The target was a PIN domain protein from Leptospira: MKLLVSSDCFRDLMLGNSASRRSVSNAIESLTKKNHIFVLALPSLDTVLAKEPDPLTREIIWNQSKNLFLDFLTIRKEEISLAIRLSASKNLDWKEWLEIATASLADLDGILCTDPKWKEQNLVKILLAQEIDLDGVA

The starting binder was a nanobody (VHH) of 117 residues: EVQLVESGGGLVQPGGSLTLSCAASGFTISIDTMAWYRQAPGKKRELVAYISFLGFKNYMKSVKGRFTISRDNAKNSVYLQMNSLRAEDTAVYYCAAVGPEFNNKYWGQGTLVTVSS

Predicted starting complex, target first:
């Protein structure tokens, strides 16, 4: 599968506490073993880099991201237009609808995220990091 | 308590090799970026290499091709293999853990590497 990593999931991976980082890292490792690939929306990278003031740590985050993600998706007017239409359904917030629109227009197979609220729609398949089984561990 | 303990430093001739080790205790390195820094006398501390929690490696320009960083999560340890050593590699080498829980960095006490005829 080609998966979008949600902004909140990416933030947890890069800036989260030990438990959050371990949960997301384990999910990514398991999915990678099954030949799944990841993409990120550019605003998600910008948000994390903006929260990190140290230039060396920014470089580390960027180098990890370059190696982890196949591509970095832009937000264009088509994503905005679709997200506005989807946001008429008030069960999710603007941010989730924008990422759902982005994944849909890029023909991605799903979104990897951490918050169960993402399942309150069925346009895009949702994988919760905490529900991904770890292979081969005794 | 969090500790990083470097070892493997010493005196070596130019062109020689050394392996530095860093043993971590009080935390598990498997979800952290681990790094080697060095500081020569009268110089600022500089990043030598790092290995991400996902296993991606990066090196400063002057050591690329000569130095190799690695990690062994089962032994909670990080290593720096240094080959083709030069006089300019003389420094105290520090192991560091980089992550949000460490306010970006935790440091070891260092191990001295001297490259001299």
């Amino acid at each position: 599968m080609k998966l979008l990593v949600s902004s909140d999931c990416f933030r947890d991976l890069m800036l989260g506490n030990s438990a959050s980082r371990r949960s997301v890292s384990n999910a990514i490792e398991s999915l990678t073993k099954k030949n799944h690939i990841f993409v990120l929306a550019l605003p998600s990278l910008d948000t994390v880099l903006a929260k990190e003031p140290d230039p060396l740590t920014r470089e580390i985050i960027w180098n990890q991201s370059k190696n982890l993600f196949l591509d970095f998706l832009t937000i264009r007017k088509e994503e905005i237009s679709l997200a506005i239409r989807l946001s008429a359904s008030k069960n999710l917030d603007w941010k989730e609808w924008l990422e759902i629109a982005t994944a849909s227009l890029a023909d991605l197979d799903g979104i990897l995220c951490t918050d169960p609220k993402w399942k309150e729609q069925n346009l895009v398949k949702i994988l919760l990091a905490q529900e991904i089984d770890l292979d081969g561990v005794a | 308590e969090v500790q990083l303990v470097e070892s493997g430093g010493g005196l070596v001739q130019p062109g020689g090799s050394l392996t530095l080790s860093c043993a971590a205790s009080g935390f598990t390195i498997s979800i952290d970026t681990m790094a080697w820094y060095r500081q020569a006398p009268g110089k600022k501390r500089e990043l030598v290499a790092y290995i991400s929690f996902l296993g991606f490696k990066n090196y400063m320009k002057s050591v690329k091709g000569r130095f190799t960083i690695s990690r062994d999560n089962a032994k909670n340890s990080v290593y720096l293999q240094m080959n083709s050593l030069r006089a300019e590699d003389t420094a105290v080498y520090y192991c560091a853990a980089v992550g949000p829980e460490f306010n970006n960095k935790y440091w070891g006490q260092g191990t001295l590497v001297t490259v001299s005829s």

The site was a largely helical surface formed by two stretches of the target, roughly Leu13 to Asn26 and Asp54 to Leu68. In the starting binder, Ile31 and Asp32 of CDR1 and Pro100 and Glu101 of CDR3 faced the first stretch. Tyr50, Ser52, Leu54 and Phe56 of CDR2 lay along the second, and Phe53 touched both. Residues are numbered sequentially along each chain, without an antibody numbering scheme. All structures and binding effects described here were computed and would need confirmation by experiment.

In round 1, the binder carrying F53Y was predicted to attach to the target more firmly. Phe53 had rested against target residues Leu13, Ser25 and Gln64. Tyrosine lay against the target's Arg21 and Gln64, and it formed hydrogen bonds with Gln64 and the backbone of Leu13. Nearby, binder Tyr50 switched its hydrogen bond from target Asn63 to Glu59. The added hydroxyl probably satisfied polar groups between the two stretches while the ring continued to fill the space. This variant became the running best.

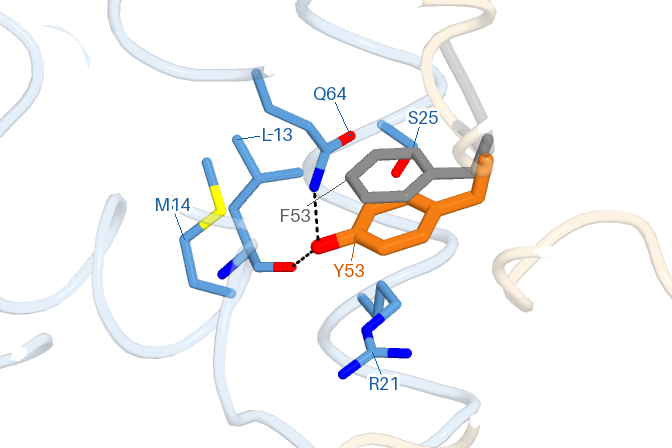
F53Y, with the old side chain in gray, the new one in orange and target residues Leu13, Met14, Arg21, Ser25 and Gln64 in blue. Each close-up shows one of several predicted models, with close polar atoms joined by dashes; the description keeps to bonds found in a majority of the models.

In round 2, Y53L was likely a large setback. The leucine variant could not be placed on the target with confidence, so there were no new contacts to examine. Leucine is hydrophobic but has neither the flat ring nor the hydroxyl of tyrosine, and it presumably could not bridge target Leu13 and Gln64. Tyr53 was retained.

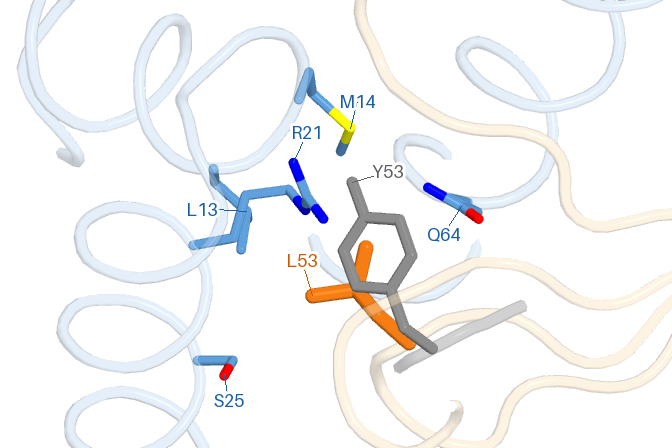
Y53L among target residues Leu13, Arg21, Ser25 and Gln64.

Variant K57T, assessed in round 3, showed essentially no change in predicted affinity. Lys57 in CDR2 had only grazed target Asn63, whereas threonine made a hydrogen bond to it through its own backbone. Binder Tyr50 also regained its bond to Asn63, while binder Leu54 lost contact with target Ser25. A backbone bond needs no particular side chain, which may explain the indifference. The change was not carried forward.

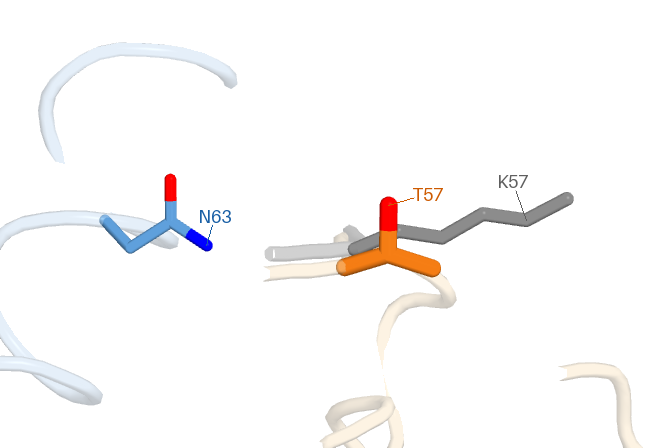
K57T beside target Asn63.

With I31S and P100S together in round 4, the binder was expected to hold the target far less firmly. In the running best, Ile31 had leaned on target Ser18, Arg21 and Arg22, and Pro100 on Arg21. No reliable complex emerged for the variant. Two small polar residues probably removed nonpolar surface from around the arginines, although the loss could not be assigned to either change alone. Both were dropped.

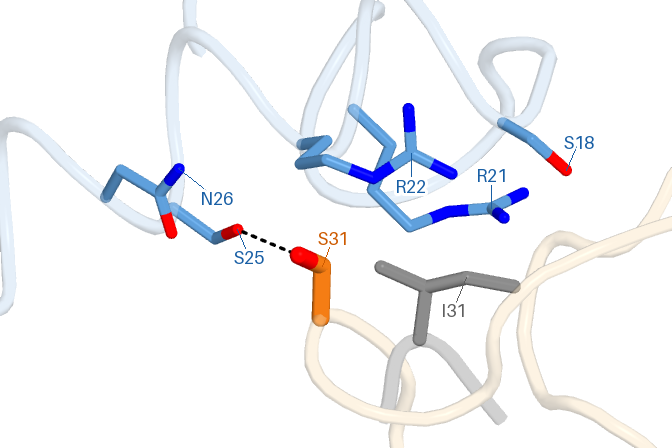
I31S near target residues Ser18, Arg21, Arg22, Ser25 and Asn26.

Round 5 paired Y53D with P100L, and the combination was likely a severe setback. The binding arrangement was left uncertain. Aspartate put a short, charged group where the tyrosine ring had met target Arg21 and Gln64, and leucine removed the backbone constraint of proline in CDR3. Given round 2, losing the tyrosine might have sufficed, but the two effects were not separated, and neither change was kept.

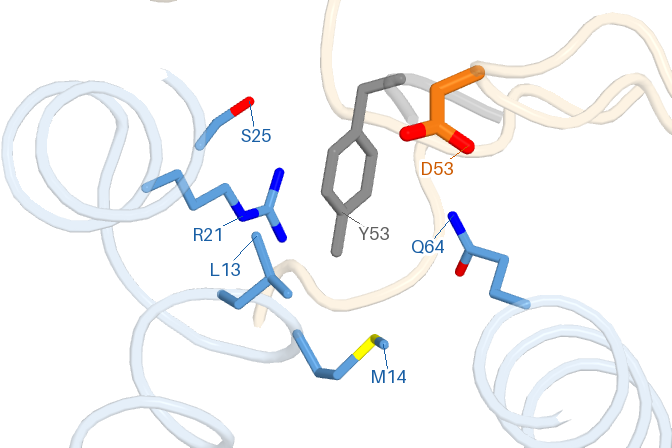
Y53D among target residues Leu13, Arg21, Ser25 and Gln64.

Variant Y50Q, in round 6, gave a computed loss in affinity. Tyr50 had lain against target Glu59 and Ile60, with a hydrogen bond to Glu59. Glutamine bonded instead to the target's Asn63 and the backbone of Ile60, and the binder shifted. Its Thr33 and Tyr37 gained contacts, but Ser52 let go of target Gln64, and Tyr53 lost its bond to target Leu13. The new interactions apparently did not repay the disturbance to CDR2, and Tyr50 stayed.

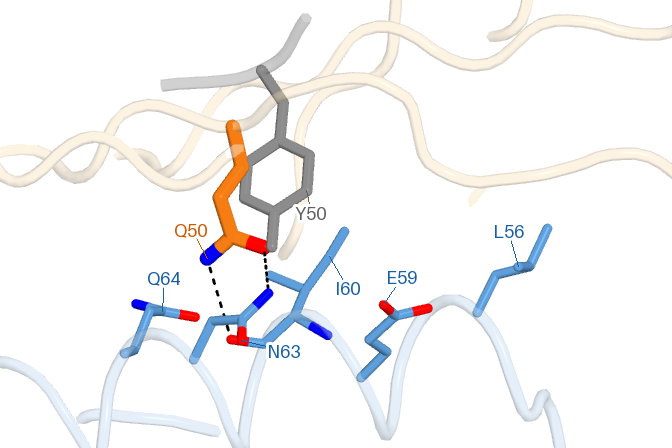
Y50Q with target residues Leu56, Glu59, Ile60, Asn63 and Gln64.

Carrying F56E in round 7, the binder was predicted to attach much more weakly. Phe56 had covered target Gln64, Asn67 and Leu68, and the glutamate variant found no dependable placement. A carboxylate is costly to withdraw from water and was probably a poor substitute for a broad ring lying on a helix. The running best was unchanged.

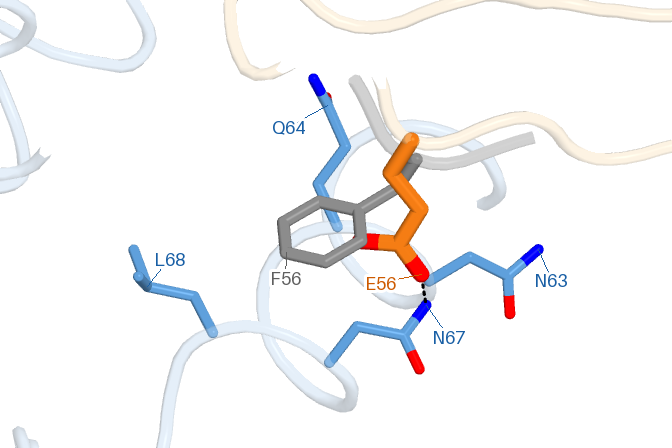
F56E facing target residues Asn63, Gln64, Asn67 and Leu68.

In round 8, S30Q was likely an improvement. Ser30 in CDR1 had scarcely reached target Arg22. Glutamine lay against that arginine and formed hydrogen bonds with both it and target Asn26, suggesting that a longer polar side chain could span a gap that serine could not. Binder Pro100 also gained contact with target Asn17 and Ser18, and binder Tyr50 bonded to target Asn63. S30Q joined F53Y in the running best.

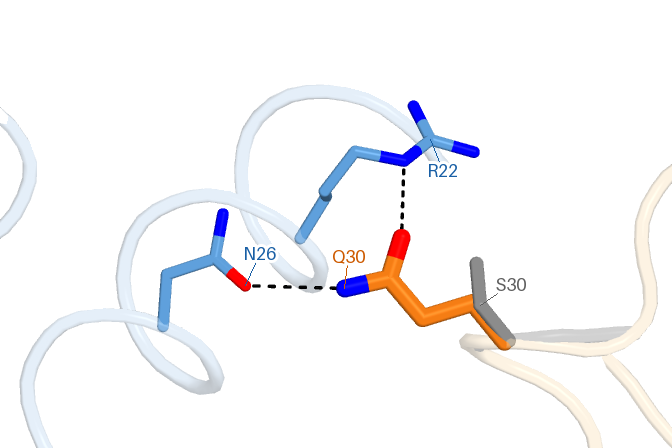
S30Q beside target Arg22 and Asn26.

The round 9 variant, combining V98I and K105R in CDR3, showed a gain in predicted affinity. Val98 had made no consistent contact, whereas isoleucine brushed target Leu56 and Ile60. Lys105 had lightly touched target Leu56, and arginine extended that touch to Asp54. Extra nonpolar surface and a positive group near the aspartate may have helped, but such faint contacts did not clearly explain the gain, and neither change was tested alone. Both were carried forward.

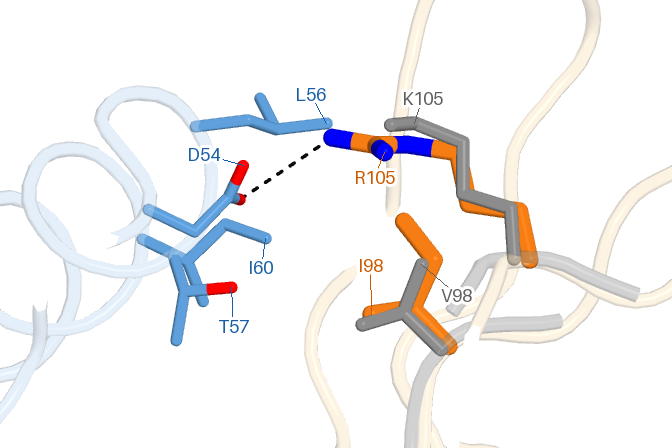
V98I and K105R with target residues Asp54, Leu56, Thr57 and Ile60.

With F56K in round 10, the binder was expected to attach far less firmly. The ring had rested on target Gln64 and Asn67, and with lysine no trustworthy complex was obtained. Because both a negative and a positive residue had fared badly here, the likelier cause was loss of the aromatic surface rather than the sign of the charge. Phe56 was kept.

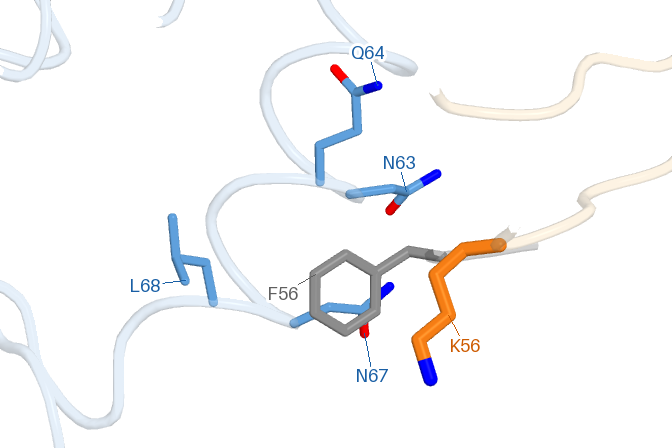
F56K facing target residues Asn63, Gln64, Asn67 and Leu68.

T28W, in round 11, was likely a major setback. Threonine and tryptophan alike made only glancing contact with target Arg22. Elsewhere, binder Gln30 lost its hydrogen bond to Arg22 and binder Tyr50 parted from target Glu59, although other contacts appeared, including a salt bridge from binder Asp32 to target Arg21. The bulky ring may have unsettled CDR1, but its own contacts did not account for so large a loss. The change was discarded.

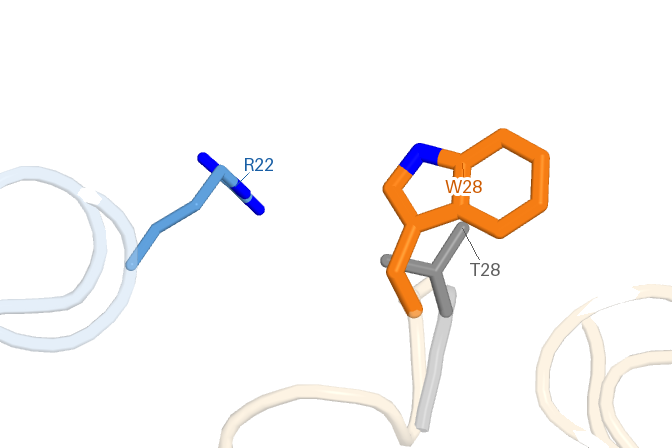
T28W near target Arg22.

Variant Y50I, in round 12, gave a large computed loss in affinity. Tyr50 had by then spanned target Leu56, Glu59 and Ile60 while bonding to Glu59 and Asn63. The isoleucine variant could not be positioned reliably. Its short, branched side chain offers no hydrogen bond, and together with round 6 this suggested that the position needed both a ring and a polar tip. Tyrosine remained.

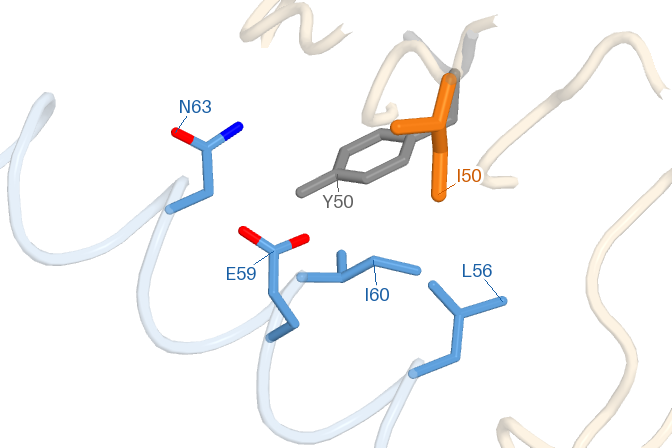
Y50I, laid onto the earlier design's pose, with target Leu56, Glu59, Ile60 and Asn63.

Carrying T33R and L54V in round 13, the binder was predicted to hold much less firmly. Thr33 had sat against target Ile60, while Leu54 had touched target Leu13 and Gln64 and bonded to the latter through its backbone. The variant yielded no convincing arrangement. Arginine may have been too large for the space, or valine too short to reach, but the pair did not distinguish these possibilities. Neither was adopted.

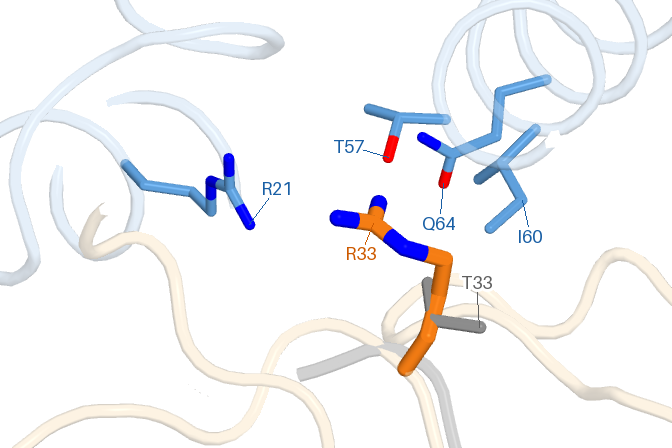
T33R, laid onto the earlier design's pose, with target Arg21, Thr57, Ile60 and Gln64.

In round 14, T33I was likely a large setback. Isoleucine contacted target Ile60 just as threonine had, but binder Tyr50 lost its packing against target Leu56 and Glu59 and its hydrogen bond to Glu59. Although isoleucine is a natural partner for a hydrophobic residue, its extra bulk may have displaced these neighboring contacts. Thr33 was retained.

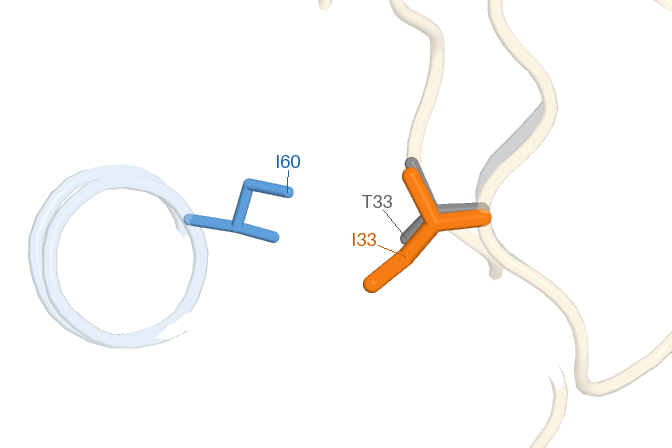
T33I beside target Ile60.

Variant P100E, in round 15, showed a loss in modelled affinity. Proline had fitted against target Asn17, Ser18 and Arg21, whereas glutamate merely skimmed target Leu15. Binder Ile98 gained contact with target Ile60, but binder Tyr50 lost its bond to target Asn63. The compact, rigid proline probably suited this junction of loop and helix better than a flexible, charged chain, and it was kept.

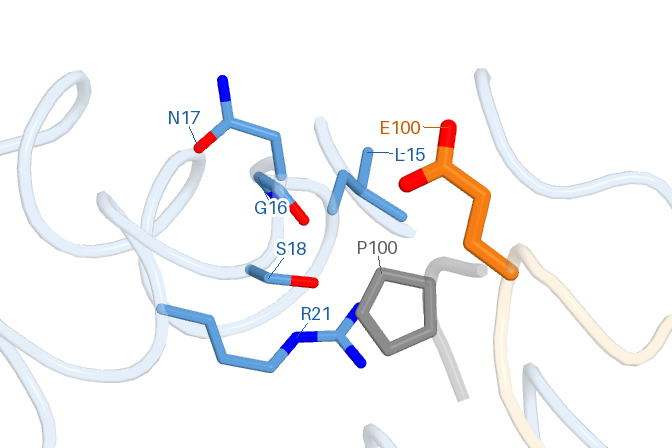
P100E with target residues Leu15, Gly16, Asn17, Ser18 and Arg21.

With E101T in round 16, the binder was expected to attach less firmly. Glu101 had formed a hydrogen bond with target Ser18, which threonine hardly reached, and the adjacent binder Pro100 lost contact with target Asn17 and Ser18. The longer glutamate seemed to tether this part of CDR3 to the target. The change was not taken up.

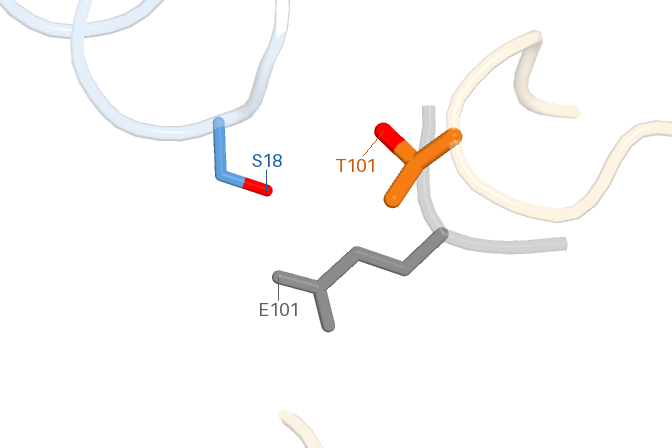
E101T beside target Ser18.

The best design overall was that of round 9, carrying S30Q, F53Y, V98I and K105R. It was predicted to bind far better than the start, with a confidently modelled interface.

Its sequence was: EVQLVESGGGLVQPGGSLTLSCAASGFTIQIDTMAWYRQAPGKKRELVAYISYLGFKNYMKSVKGRFTISRDNAKNSVYLQMNSLRAEDTAVYYCAAIGPEFNNRYWGQGTLVTVSS

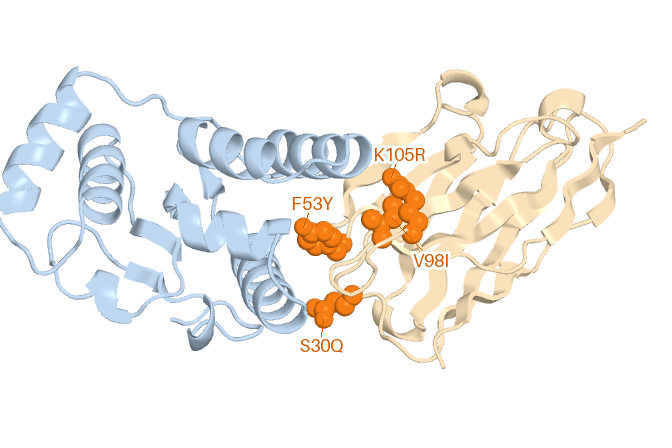
The whole final complex, with the target in pale blue, the binder in pale orange and the side chains that differ from the start as orange spheres.

Taken together, the predictions favored an interface built around aromatic residues in CDR2. Binder Tyr53 linked target Leu13 and Gln64, binder Tyr50 combined packing and hydrogen bonding around target Glu59, Ile60 and Asn63, and binder Phe56 covered target Gln64 and Asn67, with the binder's Ser52 and Leu54 also engaging Gln64. In CDR1, they favored a long polar residue at position 30 to reach target Arg22 and Asn26, a small threonine at 33 and, less certainly, a hydrophobic residue at 31. In CDR3, they favored rigid Pro100 and hydrogen-bonding Glu101 against target Ser18, with Ile98 and Arg105 as a pair at the rim. They argued against replacing the CDR2 rings with aliphatic, charged or flexible polar side chains, adding bulk at positions 28 or 33, and giving up the proline or glutamate at 100 and 101.